Side-chain substitutions in a minibinder against mouse TIFAB

The target is mouse TIFAB, or TRAF-interacting protein with FHA domain-containing protein B. The site combines strands and neighbouring loops, including a stretch near the C-terminus.

Target sequence: MERPLTVLQVSLYHPTQGPVAFAHVPQQLQHDASRLLVGRGQNTHLQLQLPQLSRYHLSLEPYLEKGSSLLAFCLKVLTRKSCVWVNGLPLRYLEQVPLGTINRISFSGIQMLVRKEGGASLETFVCYFHLSPSPLIYRPKAQETDE

Starting binder, 86 residues: QKRYLSEEEIEKAIKQLLEEAYKGIIDAPSFAFMFIQLLFENPEKVKELGVKLMKEFAKKKGISEKEVEKAIKELLKLYEKYKKEF

The two are predicted to dock like this:
């Protein structure tokens, strides 16, 4: 049976240092259902070239929720240096938060928008990385706030 | 997962953003982006609370009232621009 893969669509932006910061970002990465390390370090899965980043800055950690047939993700902060912002909330060292369908993540001036898509694959997931030429503004659905 | 930040969460976020910008952890464009993202989530509370907190922070750090009012004006102008684009 061919199951649709679990997909993370990852958009990246930095207002001034994007070309340098994202020089090692691949177009895509298929990963087993283990944690995905993000940071300045050469042994990370998503390597970002900003000197302010820790070698291991944060991780995206897949898990299976009880009663769910879908792979879920949480973000865990690994840096001691600064906050990692998830959906407007500042997280500090070792704090973690479950990710929803659309997640606005910011750290050290990097904007990262993570959209979870796809199907029921549980053993692997794939990340597609997109380098944005403009800020990653995500406007919440405004139907309830319009008239 | 929360859809909207509470007033207490917004206050904490703005205070933390101001500290990070002051310490140089984030640059001015990054501060502006994050503040504007809060504005998209709750424009009336963030306008009121953000202006208040920016002015209070400026007083504590010895930043002139003219400088903080200019920064507030530029932020709100950029927010109106982004409303048209997004």
């Amino acid at each position: 049976m061919e199951r649709p893969l679990t997909v993370l669509q990852v958009s990246l932006y930095h207002p001034t240092q994007g070309p340098v910061a994202f020089a090692h970002v691949p177009q895509q990465l298929q990963h087993d259902a283990s944690r995905l390390l993000v940071g300045r370090g050469q042994n990370t899965h998503l390597q970002l070239q900003l000197p302010q980043l820790s070698r291991y800055h944060l991780s995206l950690e897949p898990y299976l929720e009880k009663g769910s047939s879908l792979l879920a993700f949480c973000l865990k902060v690994l840096t001691r240096k600064s906050c990692v912002w998830v959906n407007g909330l500042p997280l500090r060292y070792l704090e973690q938060v479950p990710l929803g369908t659309i997640n606005r993540i910011s750290f050290s001036g990097i904007q990262m928008l993570v959209r979870k898509e796809g199907g029921a694959s549980l053993e692997t997931f794939v990340c597609y990385f997109h380098l944005s030429p403009s800020p990653l503004i995500y406007r919440p659905k405004a139907q309830e706030t319009d008239e | 997962q929360k859809r909207y930040l509470s007033e207490e969460e917004i206050e904490k976020a703005i205070k933390q953003l101001l500290e990070e910008a002051y310490k140089g952890i984030i640059d001015a464009p990054s501060f502006a982006f994050m503040f504007i993202q809060l504005l998209f989530e709750n424009p009336e509370k963030v306008k009121e609370l953000g202006v208040k907190l920016m002015k209070e922070f400026a007083k504590k750090k010895g930043i002139s009232e003219k400088e903080v009012e200019k920064a507030i004006k530029e932020l709100l102008k950029l927010y109106e621009k982004y409303k048209k684009e997004f």

The binder's helix 1 lies against target Trp85 and Pro90, while helix 2 reaches target Arg104 and the loop from Pro135 to Arg139. None of these binders has been made or assayed; all structures and binding effects are predictions. Each mutant is built on, and compared with, the current lead, initially the starting binder.

Problem: What does p.Gln37Glu do in helix 2?

Solution: Predicted affinity barely moves, and the substitution is not kept. Gln37 rests against target Arg104 and hydrogen-bonds to the backbone of target Tyr138. Glutamate instead forms a salt bridge with Arg104, apparently an even trade.

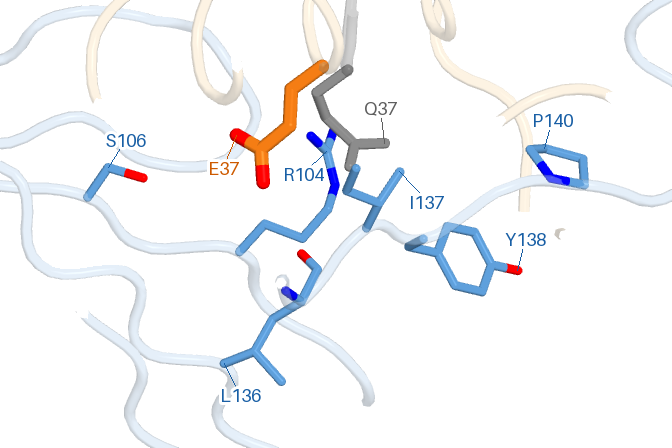
The p.Gln37Glu site with target Arg104 and Tyr138, showing the old side chain in gray, the new in orange and target residues in blue. These views use one predicted model apiece and draw its polar contacts as dashes; only those that persist from model to model count as bonds in the text.

Problem: How does p.Leu5Met, in the N-terminal loop, fare?

Solution: It is predicted to be harmless but no help, so leucine stays. Leu5 touches target Gly88 and Leu89, whereas the more flexible methionine keeps only Gly88.

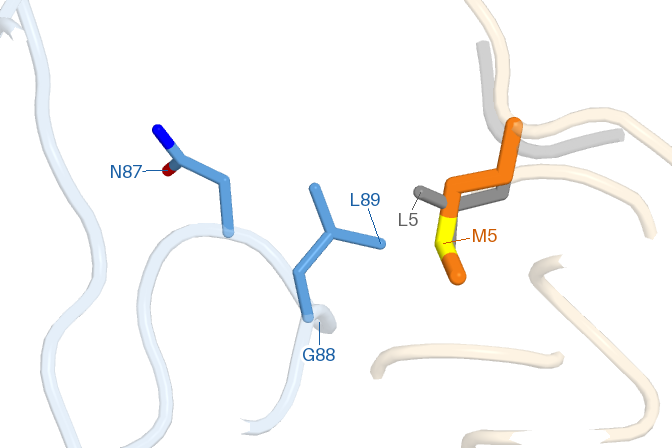
The p.Leu5Met site beside target Gly88 and Leu89.

Problem: What follows from the loop substitution p.Ile25Lys?

Solution: Predicted affinity rises sharply, and this mutant becomes the current lead. Ile25 only grazes target Ser82 and Ser108, while lysine hydrogen-bonds to the backbone of target Lys81. Either that bond or the removal of a branched, hydrophobic side chain from the loop could be responsible.

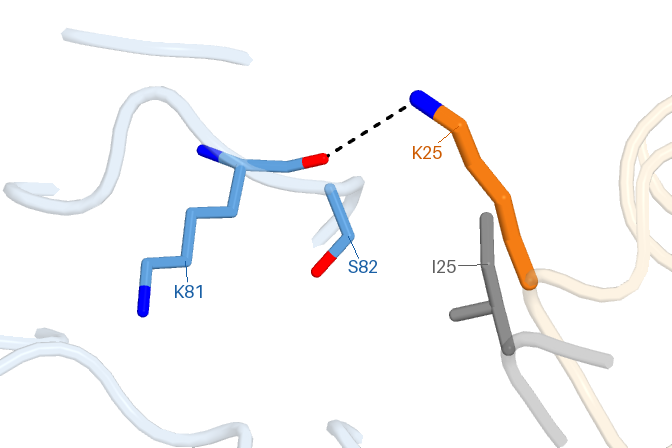
The p.Ile25Lys site with target Lys81 and Ser82.

Problem: Does p.Gln1Tyr, at the N-terminus, matter?

Solution: The modelled interaction is about as strong as before, and glutamine stays. Gln1 brushes target Gly100 and Thr101. Tyrosine hydrogen-bonds to the target backbone at Val86 and Asn87 and lies against Asn87 and Val97. Binder Leu5 and Glu9 lose target Leu89, however, which may cancel the gain.

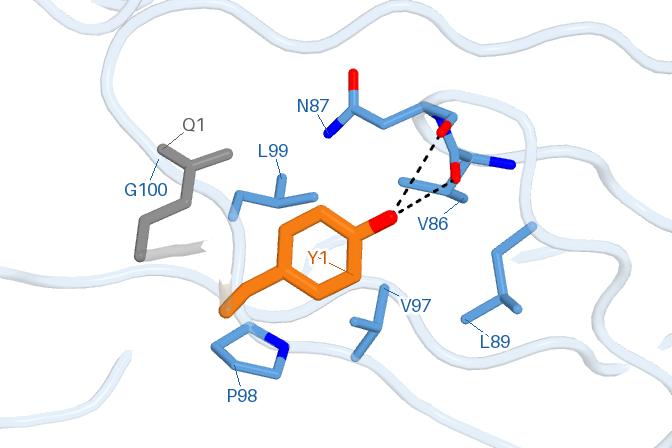
The p.Gln1Tyr site with target Val86, Asn87 and Val97.

Problem: What is the effect of p.Leu17Tyr in helix 1?

Solution: It is predicted to weaken binding greatly and is dropped. Both side chains contact target Trp85, but binder Met34 loses target Ser106, and binder Tyr82 loses target Ile137. The larger, more polar tyrosine may shift how the binder sits.

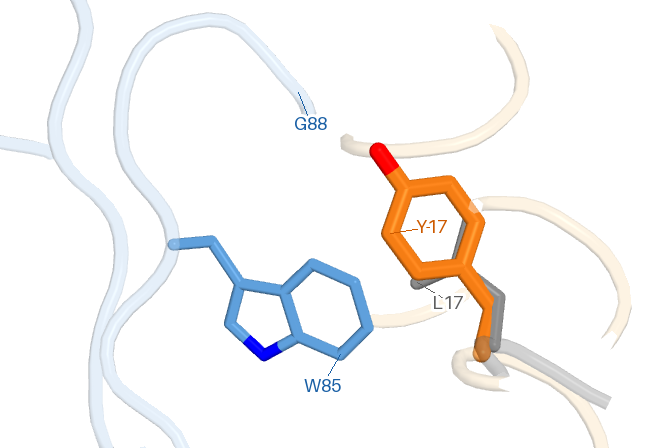
The p.Leu17Tyr site beside target Trp85 and Gly88.

Problem: How does p.Ile10Leu, also in helix 1, compare?

Solution: Predicted affinity is higher, making this the current lead. Neither residue has a lasting target contact, so contacts do not explain the gain. Leucine's greater preference for helices is one possibility.

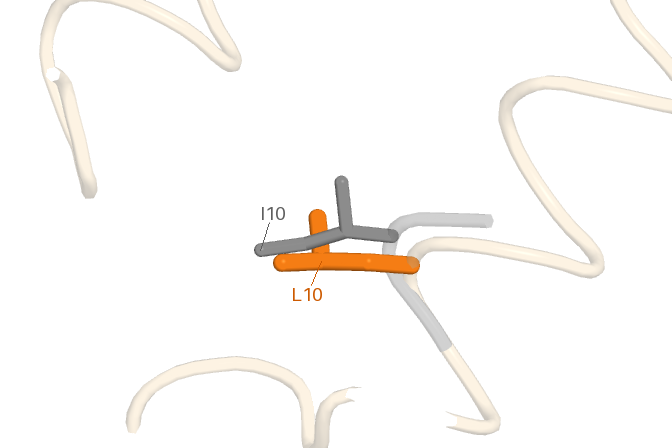
The p.Ile10Leu site, with no target residue near enough to draw.

Problem: What happens with p.Gln37Asp in helix 2?

Solution: Predicted affinity falls steeply, so glutamine remains. Aspartate forms a salt bridge with target Arg104 but gives up glutamine's packing and backbone hydrogen bond with target Tyr138. Since glutamate is tolerated, shorter reach or poorer helix formation is a likelier cause than charge.

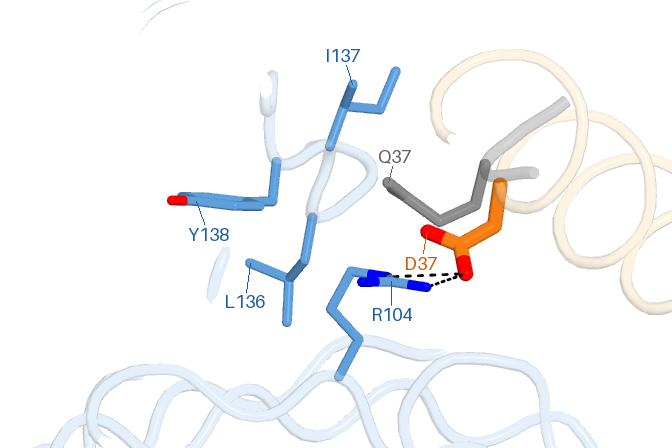
The p.Gln37Asp site with target Arg104 and Tyr138.

Problem: What does p.Pro43Asn do in helix 3?

Solution: The modelled interaction gets weaker, and proline stays. Pro43 scarcely reaches target Gln143, and asparagine holds no consistent contact. Proline's rigid ring may matter more for shaping the start of the helix than for touching the target.

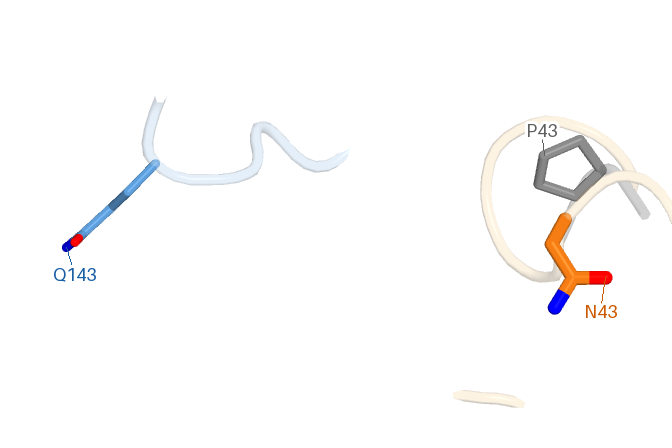
The p.Pro43Asn site with target Gln143.

Problem: How does p.Gln16Glu fare in helix 1?

Solution: It is predicted to be harmful and is set aside. Gln16 contacts target Cys83, Trp85 and Pro90. Glutamate keeps the latter two, while binder Leu5 and Glu9 lose target Leu89. A charge may be poorly suited to lying against these largely nonpolar rings.

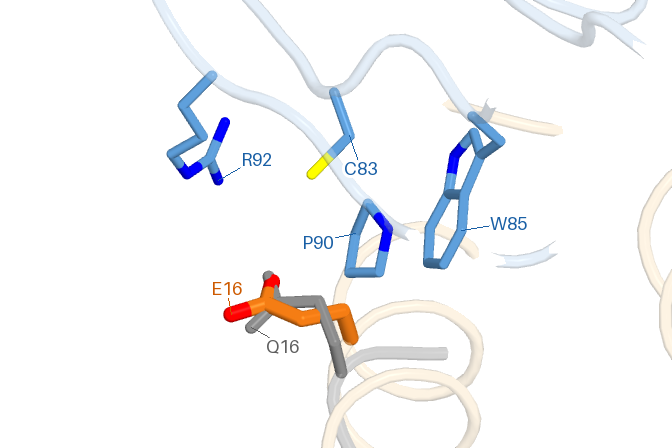
The p.Gln16Glu site with target Cys83, Trp85 and Pro90.

Problem: Does the loop substitution p.Asn42Asp matter?

Solution: Predicted affinity is essentially unchanged, as is the current lead. Neither residue stays in contact with the target, which may be why the added charge makes little difference.

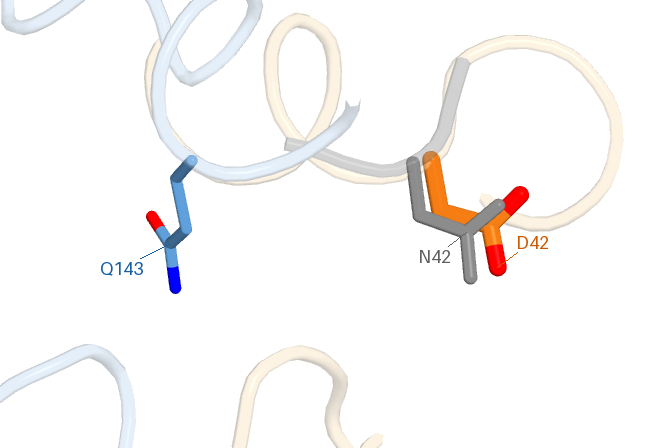
The p.Asn42Asp site with target Gln143.

Problem: What follows from the loop substitution p.Lys25Leu?

Solution: It is predicted to be neutral, so lysine is retained. In the current lead, Lys25 only skims target Lys81, and leucine makes no persistent contact. The earlier gain therefore seems to owe more to removing isoleucine than to lysine's charge or hydrogen bond.

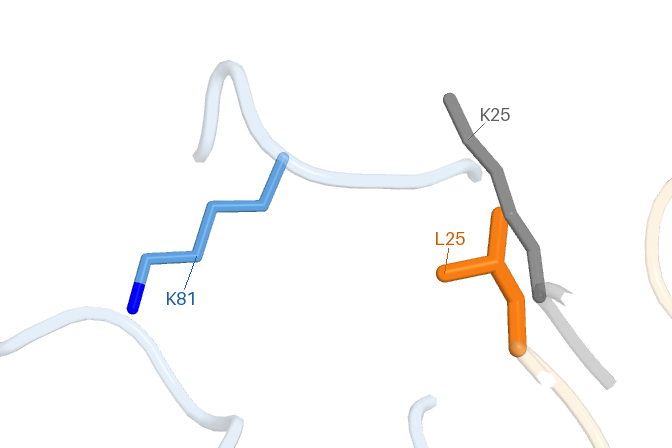
The p.Lys25Leu site with target Lys81.

Problem: What is the effect of p.Phe33Met in helix 2?

Solution: Predicted affinity is probably lower, and phenylalanine stays. Its ring spans target Gln111, Pro135, Leu136 and Ile137, whereas methionine reaches only Pro135. A slender chain seems less able to cover this broad patch.

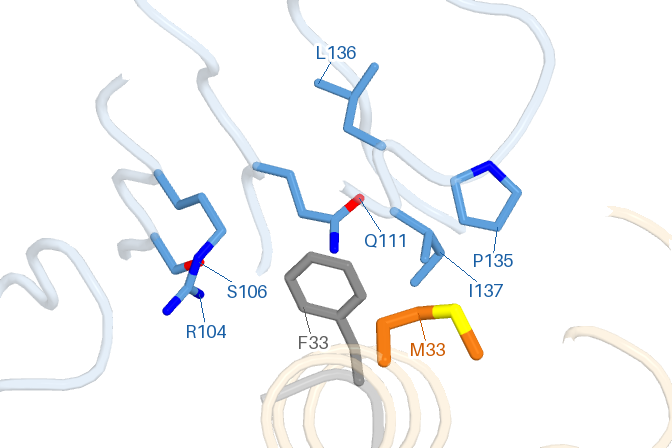
The p.Phe33Met site with target Gln111, Pro135, Leu136 and Ile137.

Problem: What happens with p.Gln16Val in helix 1?

Solution: The modelled interaction gets stronger, and this mutant becomes the current lead. Valine gives up glutamine's contact with target Cys83 but keeps Trp85 and Pro90. Glutamate keeps those same partners with the opposite outcome, suggesting that a compact, nonpolar side chain suits the two rings.

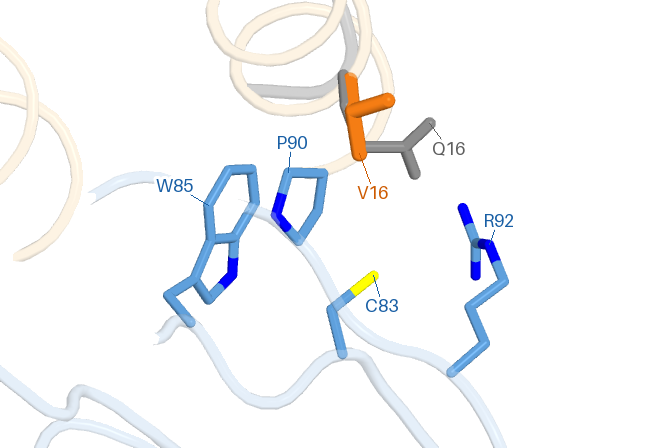
The p.Gln16Val site with target Cys83, Trp85 and Pro90.

Problem: How does p.Phe40Tyr, in helix 2, compare?

Solution: Predicted affinity is much lower, and the substitution is dropped. Phe40 lies against target Ile137 and Arg139. Tyrosine keeps Ile137 and hydrogen-bonds to Arg139, but binder Phe33 loses target Pro135, and binder Tyr82 loses Ile137. Accommodating the hydroxyl may cost more in packing than its bond returns.

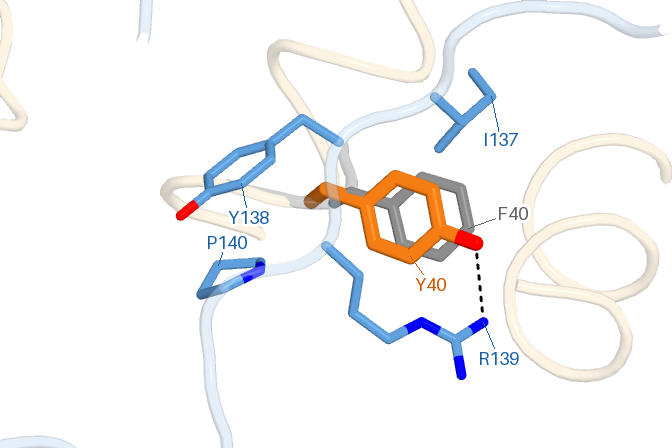
The p.Phe40Tyr site with target Ile137 and Arg139.

The best design carries p.Ile10Leu, p.Gln16Val and p.Ile25Lys. Its predicted affinity is far higher than the starting binder's, and its interface is modelled with confidence.

Final sequence: QKRYLSEEELEKAIKVLLEEAYKGKIDAPSFAFMFIQLLFENPEKVKELGVKLMKEFAKKKGISEKEVEKAIKELLKLYEKYKKEF

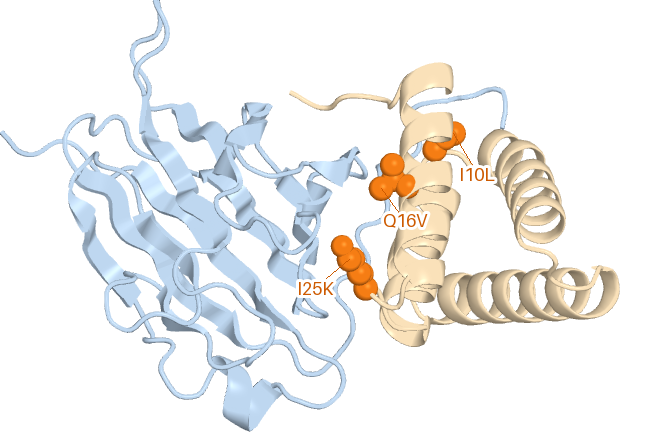
The final complex, with the target pale blue, the binder pale orange and the substituted side chains as orange spheres.

The predictions favor a binder that covers two largely hydrophobic patches. Around target Trp85, binder Val16, Leu17, Ile26 and Met34 supply nonpolar packing. Along target Pro135 to Arg139, the rings of binder Phe33, Phe40, Tyr82 and Phe86 gather on Ile137. Polar contacts complete the interface: binder Gln37 bonds to the backbone of target Tyr138, and binder Glu20 and Glu41 pair with target Arg92 and Arg104, respectively. Several of these positions are never varied, so their roles rest on modelled contacts alone.

Away from the main contacts, the predictions favor leucine at binder position 10, lysine or leucine at 25, and proline at 43. They disfavor tyrosine at 17 or 40, glutamate at 16, aspartate at 37 and probably methionine at 33. A new hydrogen bond or salt bridge does not reliably raise predicted affinity when existing packing is lost.